# Designing a minibinder for a winged helix-turn-helix regulator

The target is a winged helix-turn-helix transcriptional regulator from Bacteroidota, possibly a single domain of it.

Target sequence: MGGVIGGAIDAIDELTKRQKAVLKLIATNTTITYTEIAEALGINESPVGKHINALKTKGFIKRHGGTQGYWEINLEKNQ

Starting binder sequence: SKEEKRNKKLAKKLAKEIVEKATTPRELIRLWLATAAQNPNFSVDIIDFLIKLASKKFKKKEAALAS

Here is the predicted structure of the unmutated complex.
Amino acid sequence: MGGVIGGAIDAIDELTKRQKAVLKLIATNTTITYTEIAEALGINESPVGKHINALKTKGFIKRHGGTQGYWEINLEKNQ
Amino acid sequence: SKEEKRNKKLAKKLAKEIVEKATTPRELIRLWLATAAQNPNFSVDIIDFLIKLASKKFKKKEAALAS
């Protein structure tokens, strides 16, 4: 487990402006839907899925439960 | 706009404050998200600017402590 102290900072720096905005929306409302994110950003739903997948892959969010679930914000980038 | 310029100045101040408070990258990001939630009028551009500036300052702080 060598010194990956700055890993979360590097991961956040790799996010696009749009991805940072999605992360903030989720942090503000953990039950937010894809439609609500698209509306808040003024974009189509299709790119929202890509932003969500990037956040999941980088370890920032995790989905709990299906369509009636919620988002967990996770700032630990452990595999 | 005048509001955007004012918000950018405020975001600079907030970036400095969260960098001073944070002892870990995870804490910095948590403080950033809390700050964004407390300022719902901040645009996507301002939220991006805030964390970019905070990240840069935090990395400098870490480098200075390591040397």

All structures and binding outcomes below are computed predictions, not laboratory measurements.

## The two contact helices

Q: In the binder's second helix, Arg26 touches target Leu75 and forms a salt bridge with target Glu76. What does Arg26Val do?

A: It ranks higher than the start and becomes the working design. Val26 touches both target residues, while binder Arg30 takes over the salt bridge and also meets Leu75. A compact nonpolar side chain may suit this spot, with a neighbor supplying the charge.

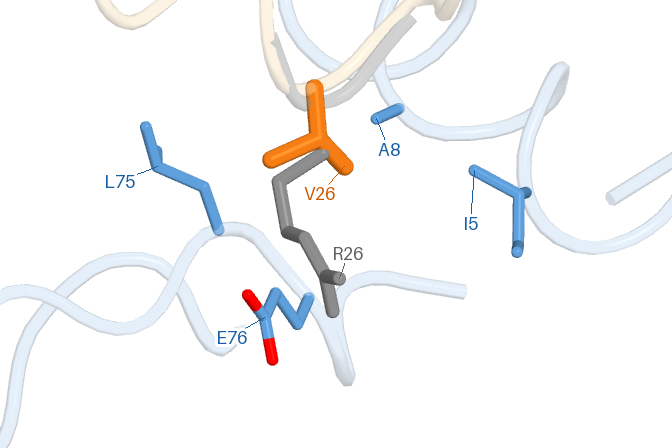
Arg26Val, with the old side chain in gray, the new one in orange, and target Ile5, Ala8, Leu75 and Glu76 in blue. Each close-up shows one of several predicted models, with close polar atoms joined by dashes; the text goes by what most predictions agree on, which may be fewer bonds.

Q: Ile51, in the binder's third helix, rests against target Lys20. How does Ile51Tyr fare?

A: Predicted affinity rises, and the change is kept. Tyr51 contacts target Ile12, Asp13 and Lys20, with hydrogen bonds to Asp13 and the Ile9 backbone. Tyrosine probably suits this mixed surface by offering both a ring for packing and a polar hydroxyl.

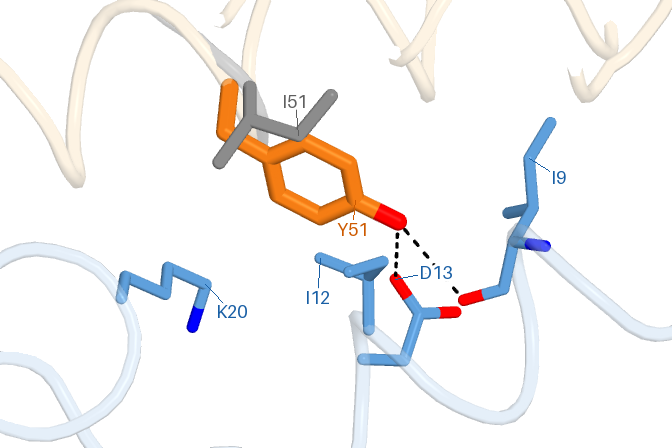
Ile51Tyr beside target Ile9, Ile12, Asp13 and Lys20.

Q: Binder Leu53, in the same helix, has no lasting contact with the target. What comes of Leu53Ala?

A: The ranking hardly moves, and leucine stays. Alanine does not engage the target either, which likely explains the tie.

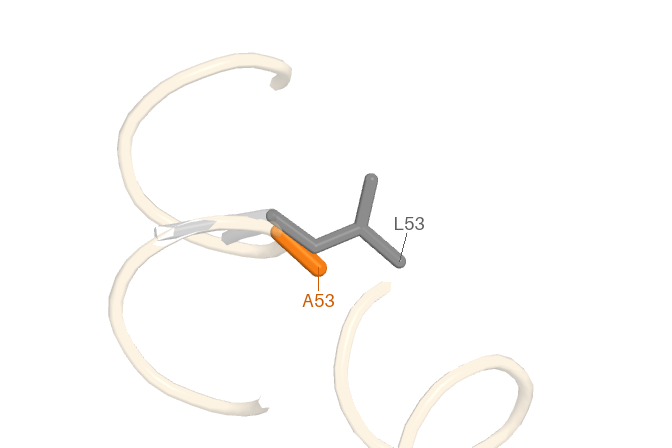
Leu53Ala, with no target residue near enough to draw.

Q: Farther along, binder Ser55 just grazes target Ile9 and Asp13. What is the effect of Ser55Thr?

A: It scores below the working design and is dropped. Thr55 settles against target Ile9, but binder Ile29 loses its contact with that residue. The trade may be unfavorable, and threonine's branching next to the backbone tends to suit helices poorly.

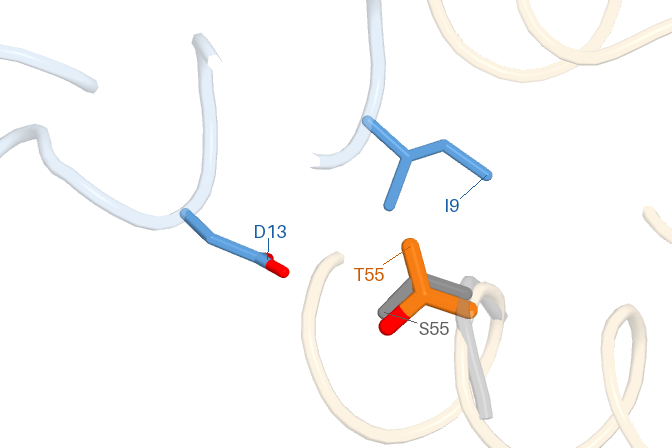
Ser55Thr near target Ile9 and Asp13.

## Around target Lys24

Q: Leu33, in the binder's second helix, sits among target Leu23, Lys24, Ala27 and Leu75. Where does Leu33Ala rank?

A: Far lower, so leucine remains. Ala33 reaches only Lys24, and the salt bridge from binder Arg30 to target Glu76 disappears, as does the hydrogen bond from binder Tyr51 to target Asp13. A lone methyl group probably leaves this largely nonpolar pocket underfilled.

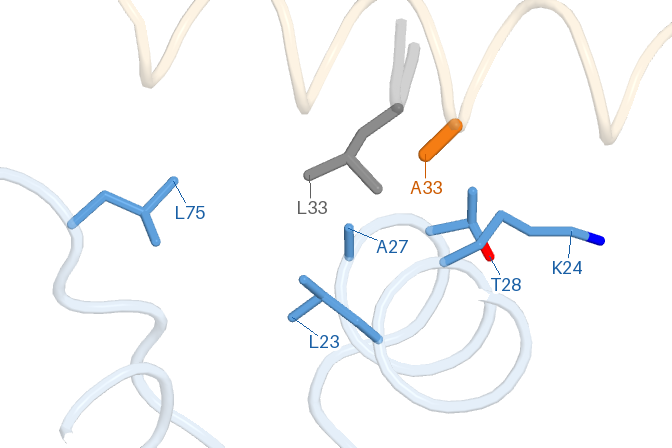
Leu33Ala with target Leu23, Lys24, Ala27, Thr28 and Leu75.

Q: Binder Ile47 meets target Lys24 from the third helix. What happens with Ile47Leu?

A: Predicted affinity is about the same, and the change is not adopted. Leu47 keeps Lys24 and adds target Ala21. The two similarly sized side chains seem interchangeable here, despite the added contact.

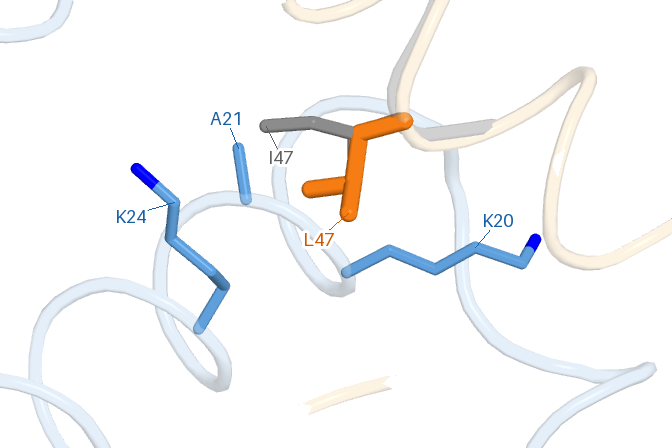
Ile47Leu near target Lys20, Ala21 and Lys24.

Q: Binder Ala36 touches the same lysine from the second helix. How does Ala36Met compare?

A: It is predicted to destabilize the complex greatly and is discarded. Met36 still touches only target Lys24. Elsewhere, binder Tyr51 and Lys59 gain polar contacts, while Arg30 loses touch with target Leu75. These shifts do not explain so large a drop, though there may be too little room for a long side chain.

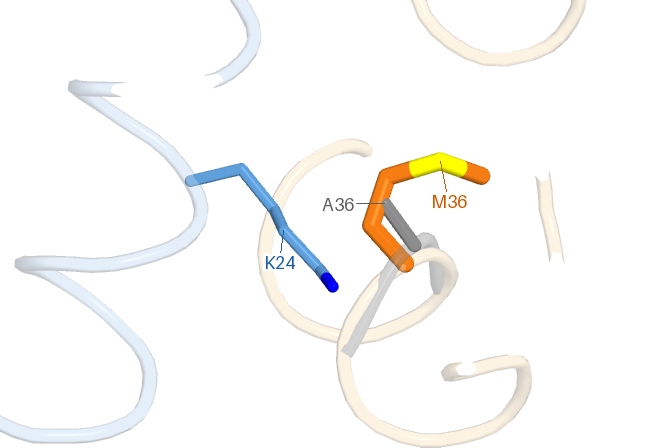
Ala36Met beside target Lys24.

## The target loop at Leu75 and Glu76

Q: Ile29, in the binder's second helix, nestles against target Ala8, Ile9, Ile12 and Leu75. What does Ile29Trp bring?

A: Predicted affinity falls sharply, and isoleucine stays. Trp29 keeps Ile12 and Leu75, reaches target Leu23, Phe60 and Lys77, and hydrogen-bonds to the backbone of target Asn74. However, it gives up Ala8 and Ile9, and binder Val26, Leu28 and Trp32 also lose contacts. The bulky ring probably shifts the helix out of its fit, outweighing what it gains.

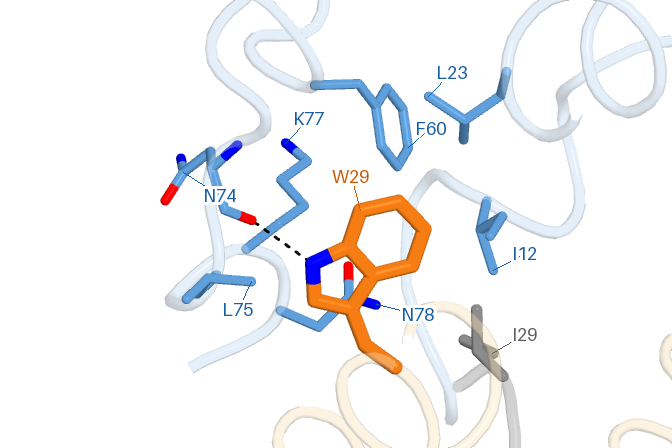
Ile29Trp among target Ile12, Leu23, Phe60, Asn74, Leu75, Lys77 and Asn78.

Q: Next door, binder Arg30 touches target Leu75 and pairs with target Glu76. What follows when Arg30Glu reverses its charge?

A: The two designs rank about level, and arginine is retained. Glu30 keeps the Leu75 contact without the salt bridge, suggesting that this charge pair contributes little.

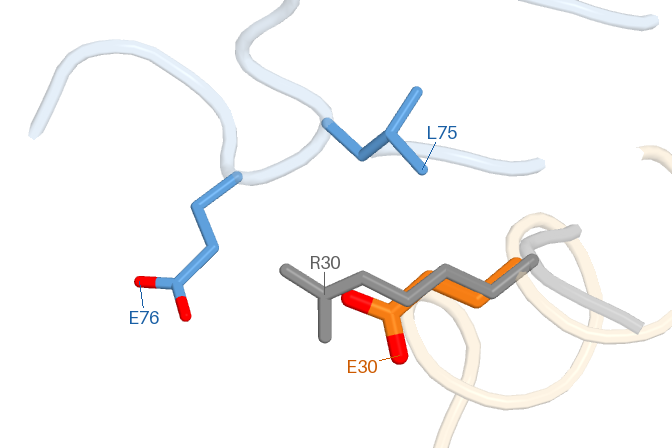
Arg30Glu beside target Leu75 and Glu76.

Q: This round returns to binder Leu33, which spans target Leu23, Lys24, Ala27 and Leu75. How does Leu33Phe do?

A: It scores far below the working design and is set aside. Phe33 loses Leu75, binder Arg30 loses target Leu75 and Glu76, and binder Trp32 loses target Ile12. Taken with the alanine result, this suggests that the pocket needs a particular size and shape as well as nonpolar character.

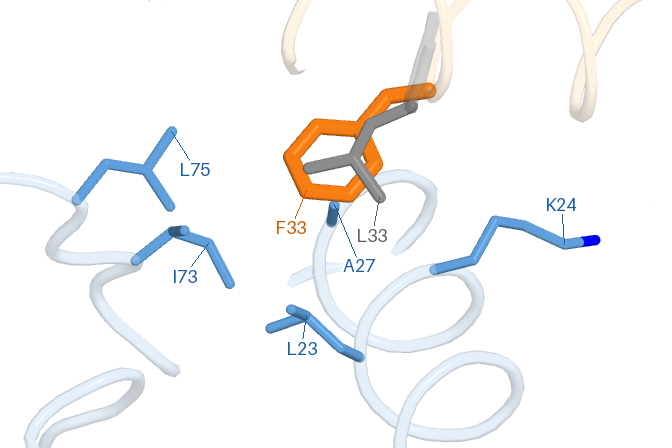
Leu33Phe with target Leu23, Lys24, Ala27, Ile73 and Leu75.

## Around target Asp13, Lys17 and Lys20

Q: Asp45, in the binder's third helix, forms a salt bridge with target Lys17. What does Asp45Gln do?

A: Predicted affinity holds roughly steady, and aspartate stays. Gln45 has no persistent target contact, while binder Asp48 gains packing against target Lys20. The bridge seems dispensable, as is common where water competes for charged groups.

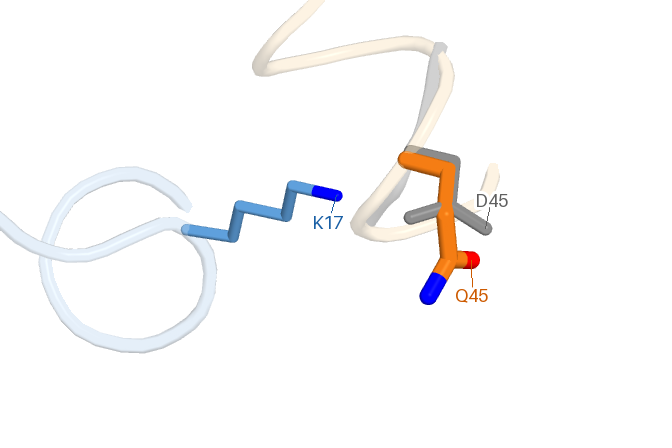
Asp45Gln near target Lys17.

Q: What if Asp45Trp replaces that same partner of target Lys17 with an aromatic residue?

A: It ranks about even with the working design and is not kept. Trp45 lies against Lys17, and binder Asp48 again packs against target Lys20. This position appears to tolerate very different side chains.

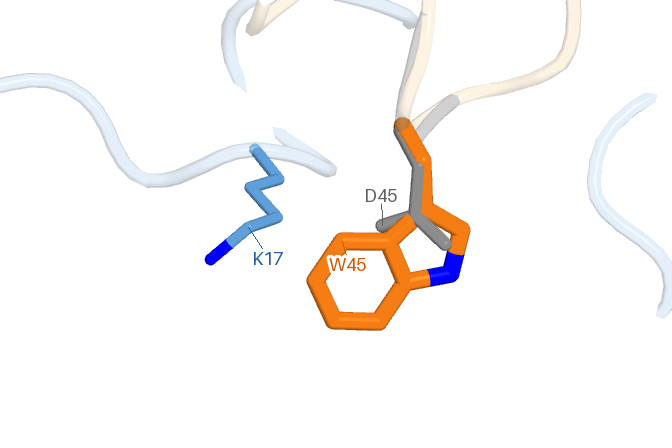
Asp45Trp near target Lys17.

Q: Binder Ala37, in the second helix, touches target Thr28, while binder Ser55 skims target Ile9 and Asp13. How do Ala37Gly and Ser55Lys fare together?

A: The pair is predicted to stabilize the complex, and both changes enter the working design. Gly37 only brushes target Lys24 and Thr28. Lys55 lies against target Ile9 and Asp13 and forms a salt bridge with Asp13, which binder Lys59 gives up. Unlike threonine, lysine offers reach and a positive charge, a plausible source of the gain, but neither change is tested alone, so neither can claim the credit.

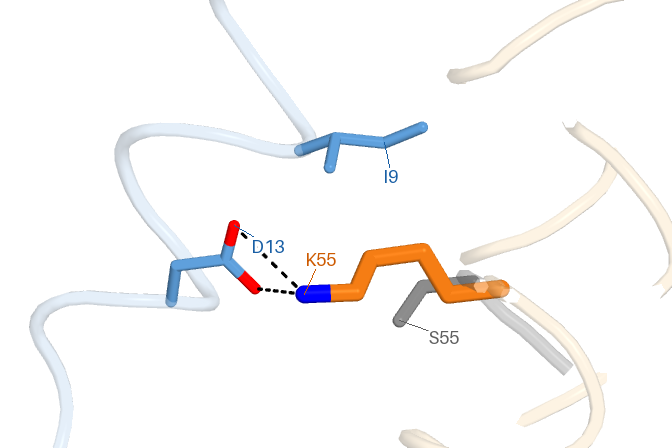
Ser55Lys beside target Ile9 and Asp13.

Q: Asp48, in the binder's third helix, touches target Lys17 and forms a salt bridge with target Lys20. What results from Asp48Ala?

A: The ranking is essentially unchanged, so aspartate remains. Ala48 keeps the Lys17 contact but loses the bridge, and binder Val44 regains a contact with target Ala21. Either the bridge is worth little or that packing offsets its loss.

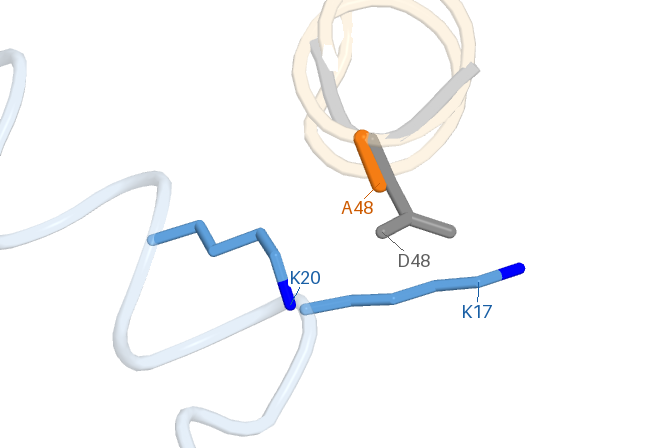
Asp48Ala with target Lys17 and Lys20.

Q: Binder Leu33 contacts target Leu23, Lys24, Ala27 and Leu75, and binder Asp45 pairs with target Lys17. What happens when Leu33Met and Asp45Trp arrive together?

A: Predicted affinity falls steeply, and neither change is kept. Met33 loses Lys24, Trp45 scarcely reaches Lys17, and binder Lys52 now sits near the like-charged Lys17. Since Asp45Trp alone makes little difference in an earlier working design, methionine's unbranched shape is the likelier cause, although this round cannot exclude a joint effect.

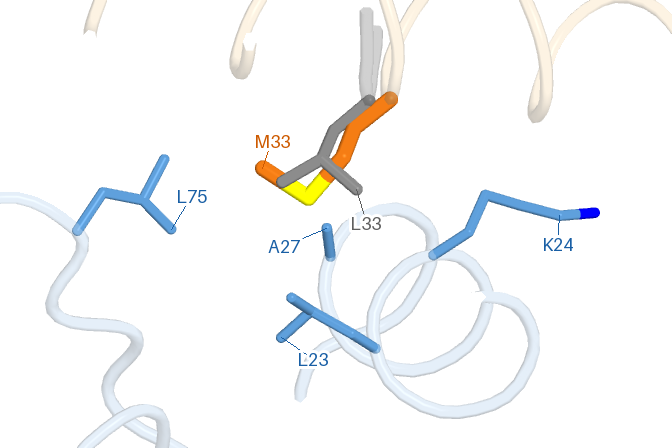
Leu33Met among target Leu23, Lys24, Ala27 and Leu75.

Q: Lys59, in the binder's third helix, now makes only glancing contact with target Ile9. How does Lys59Arg compare?

A: It scores about the same, and lysine stays. Arg59 only grazes target Ile9 and Asp10, probably too lightly to matter.

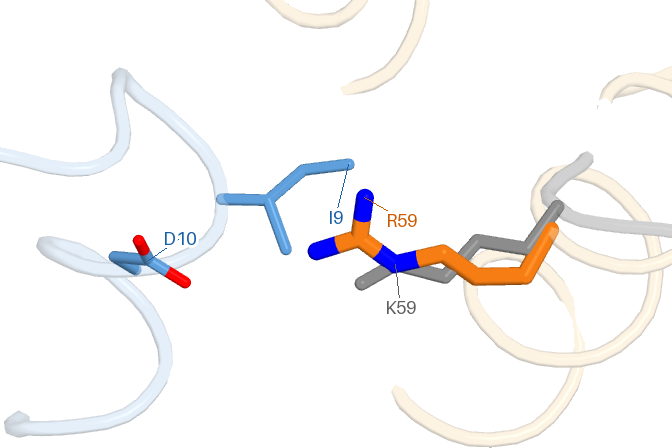
Lys59Arg near target Ile9 and Asp10.

## The interface as a whole

The best design overall carries Arg26Val, Ala37Gly, Ile51Tyr and Ser55Lys. It ranks far higher than the start, and its interface is predicted with confidence.

Final binder sequence: SKEEKRNKKLAKKLAKEIVEKATTPVELIRLWLATAGQNPNFSVDIIDFLYKLAKKKFKKKEAALAS

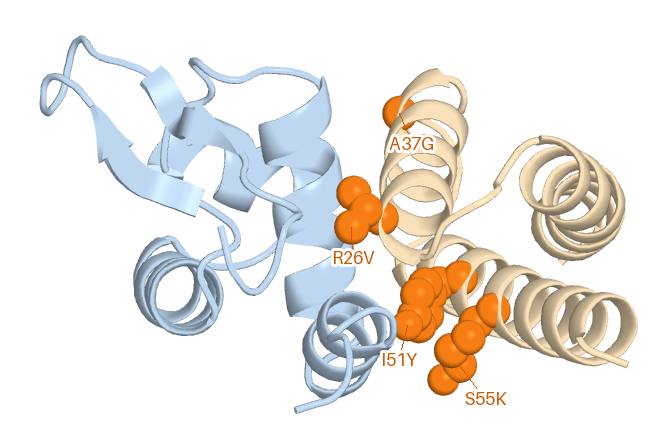
The whole final complex, with the target in pale blue, the binder in pale orange, and side chains that differ from the start as orange spheres.

On the binder's second helix, the predictions favor closely fitted nonpolar side chains: Val26 against target Leu75 and Glu76, Ile29 against target Ala8, Ile9, Ile12 and Leu75, Leu33 among target Leu23, Lys24, Ala27 and Leu75, and a small Ala36 beside target Lys24. Binder Pro25 and Trp32 also line the interface, though no round tests them.

On the third helix, they favor Tyr51, which combines packing with hydrogen bonds to target Ile9 and Asp13. A long, positive Lys55 facing target Asp13 is favored too, at least alongside Gly37. The salt bridges from binder positions 30, 45 and 48 can each be given up at little predicted cost, and positions 47 and 59 accept similar side chains.

The predictions argue against added bulk at binder positions 29 and 36, threonine at 55, and shrinking or reshaping Leu33. They favor preserving the fit of the nonpolar core while adding well-placed polar contacts around target Asp13.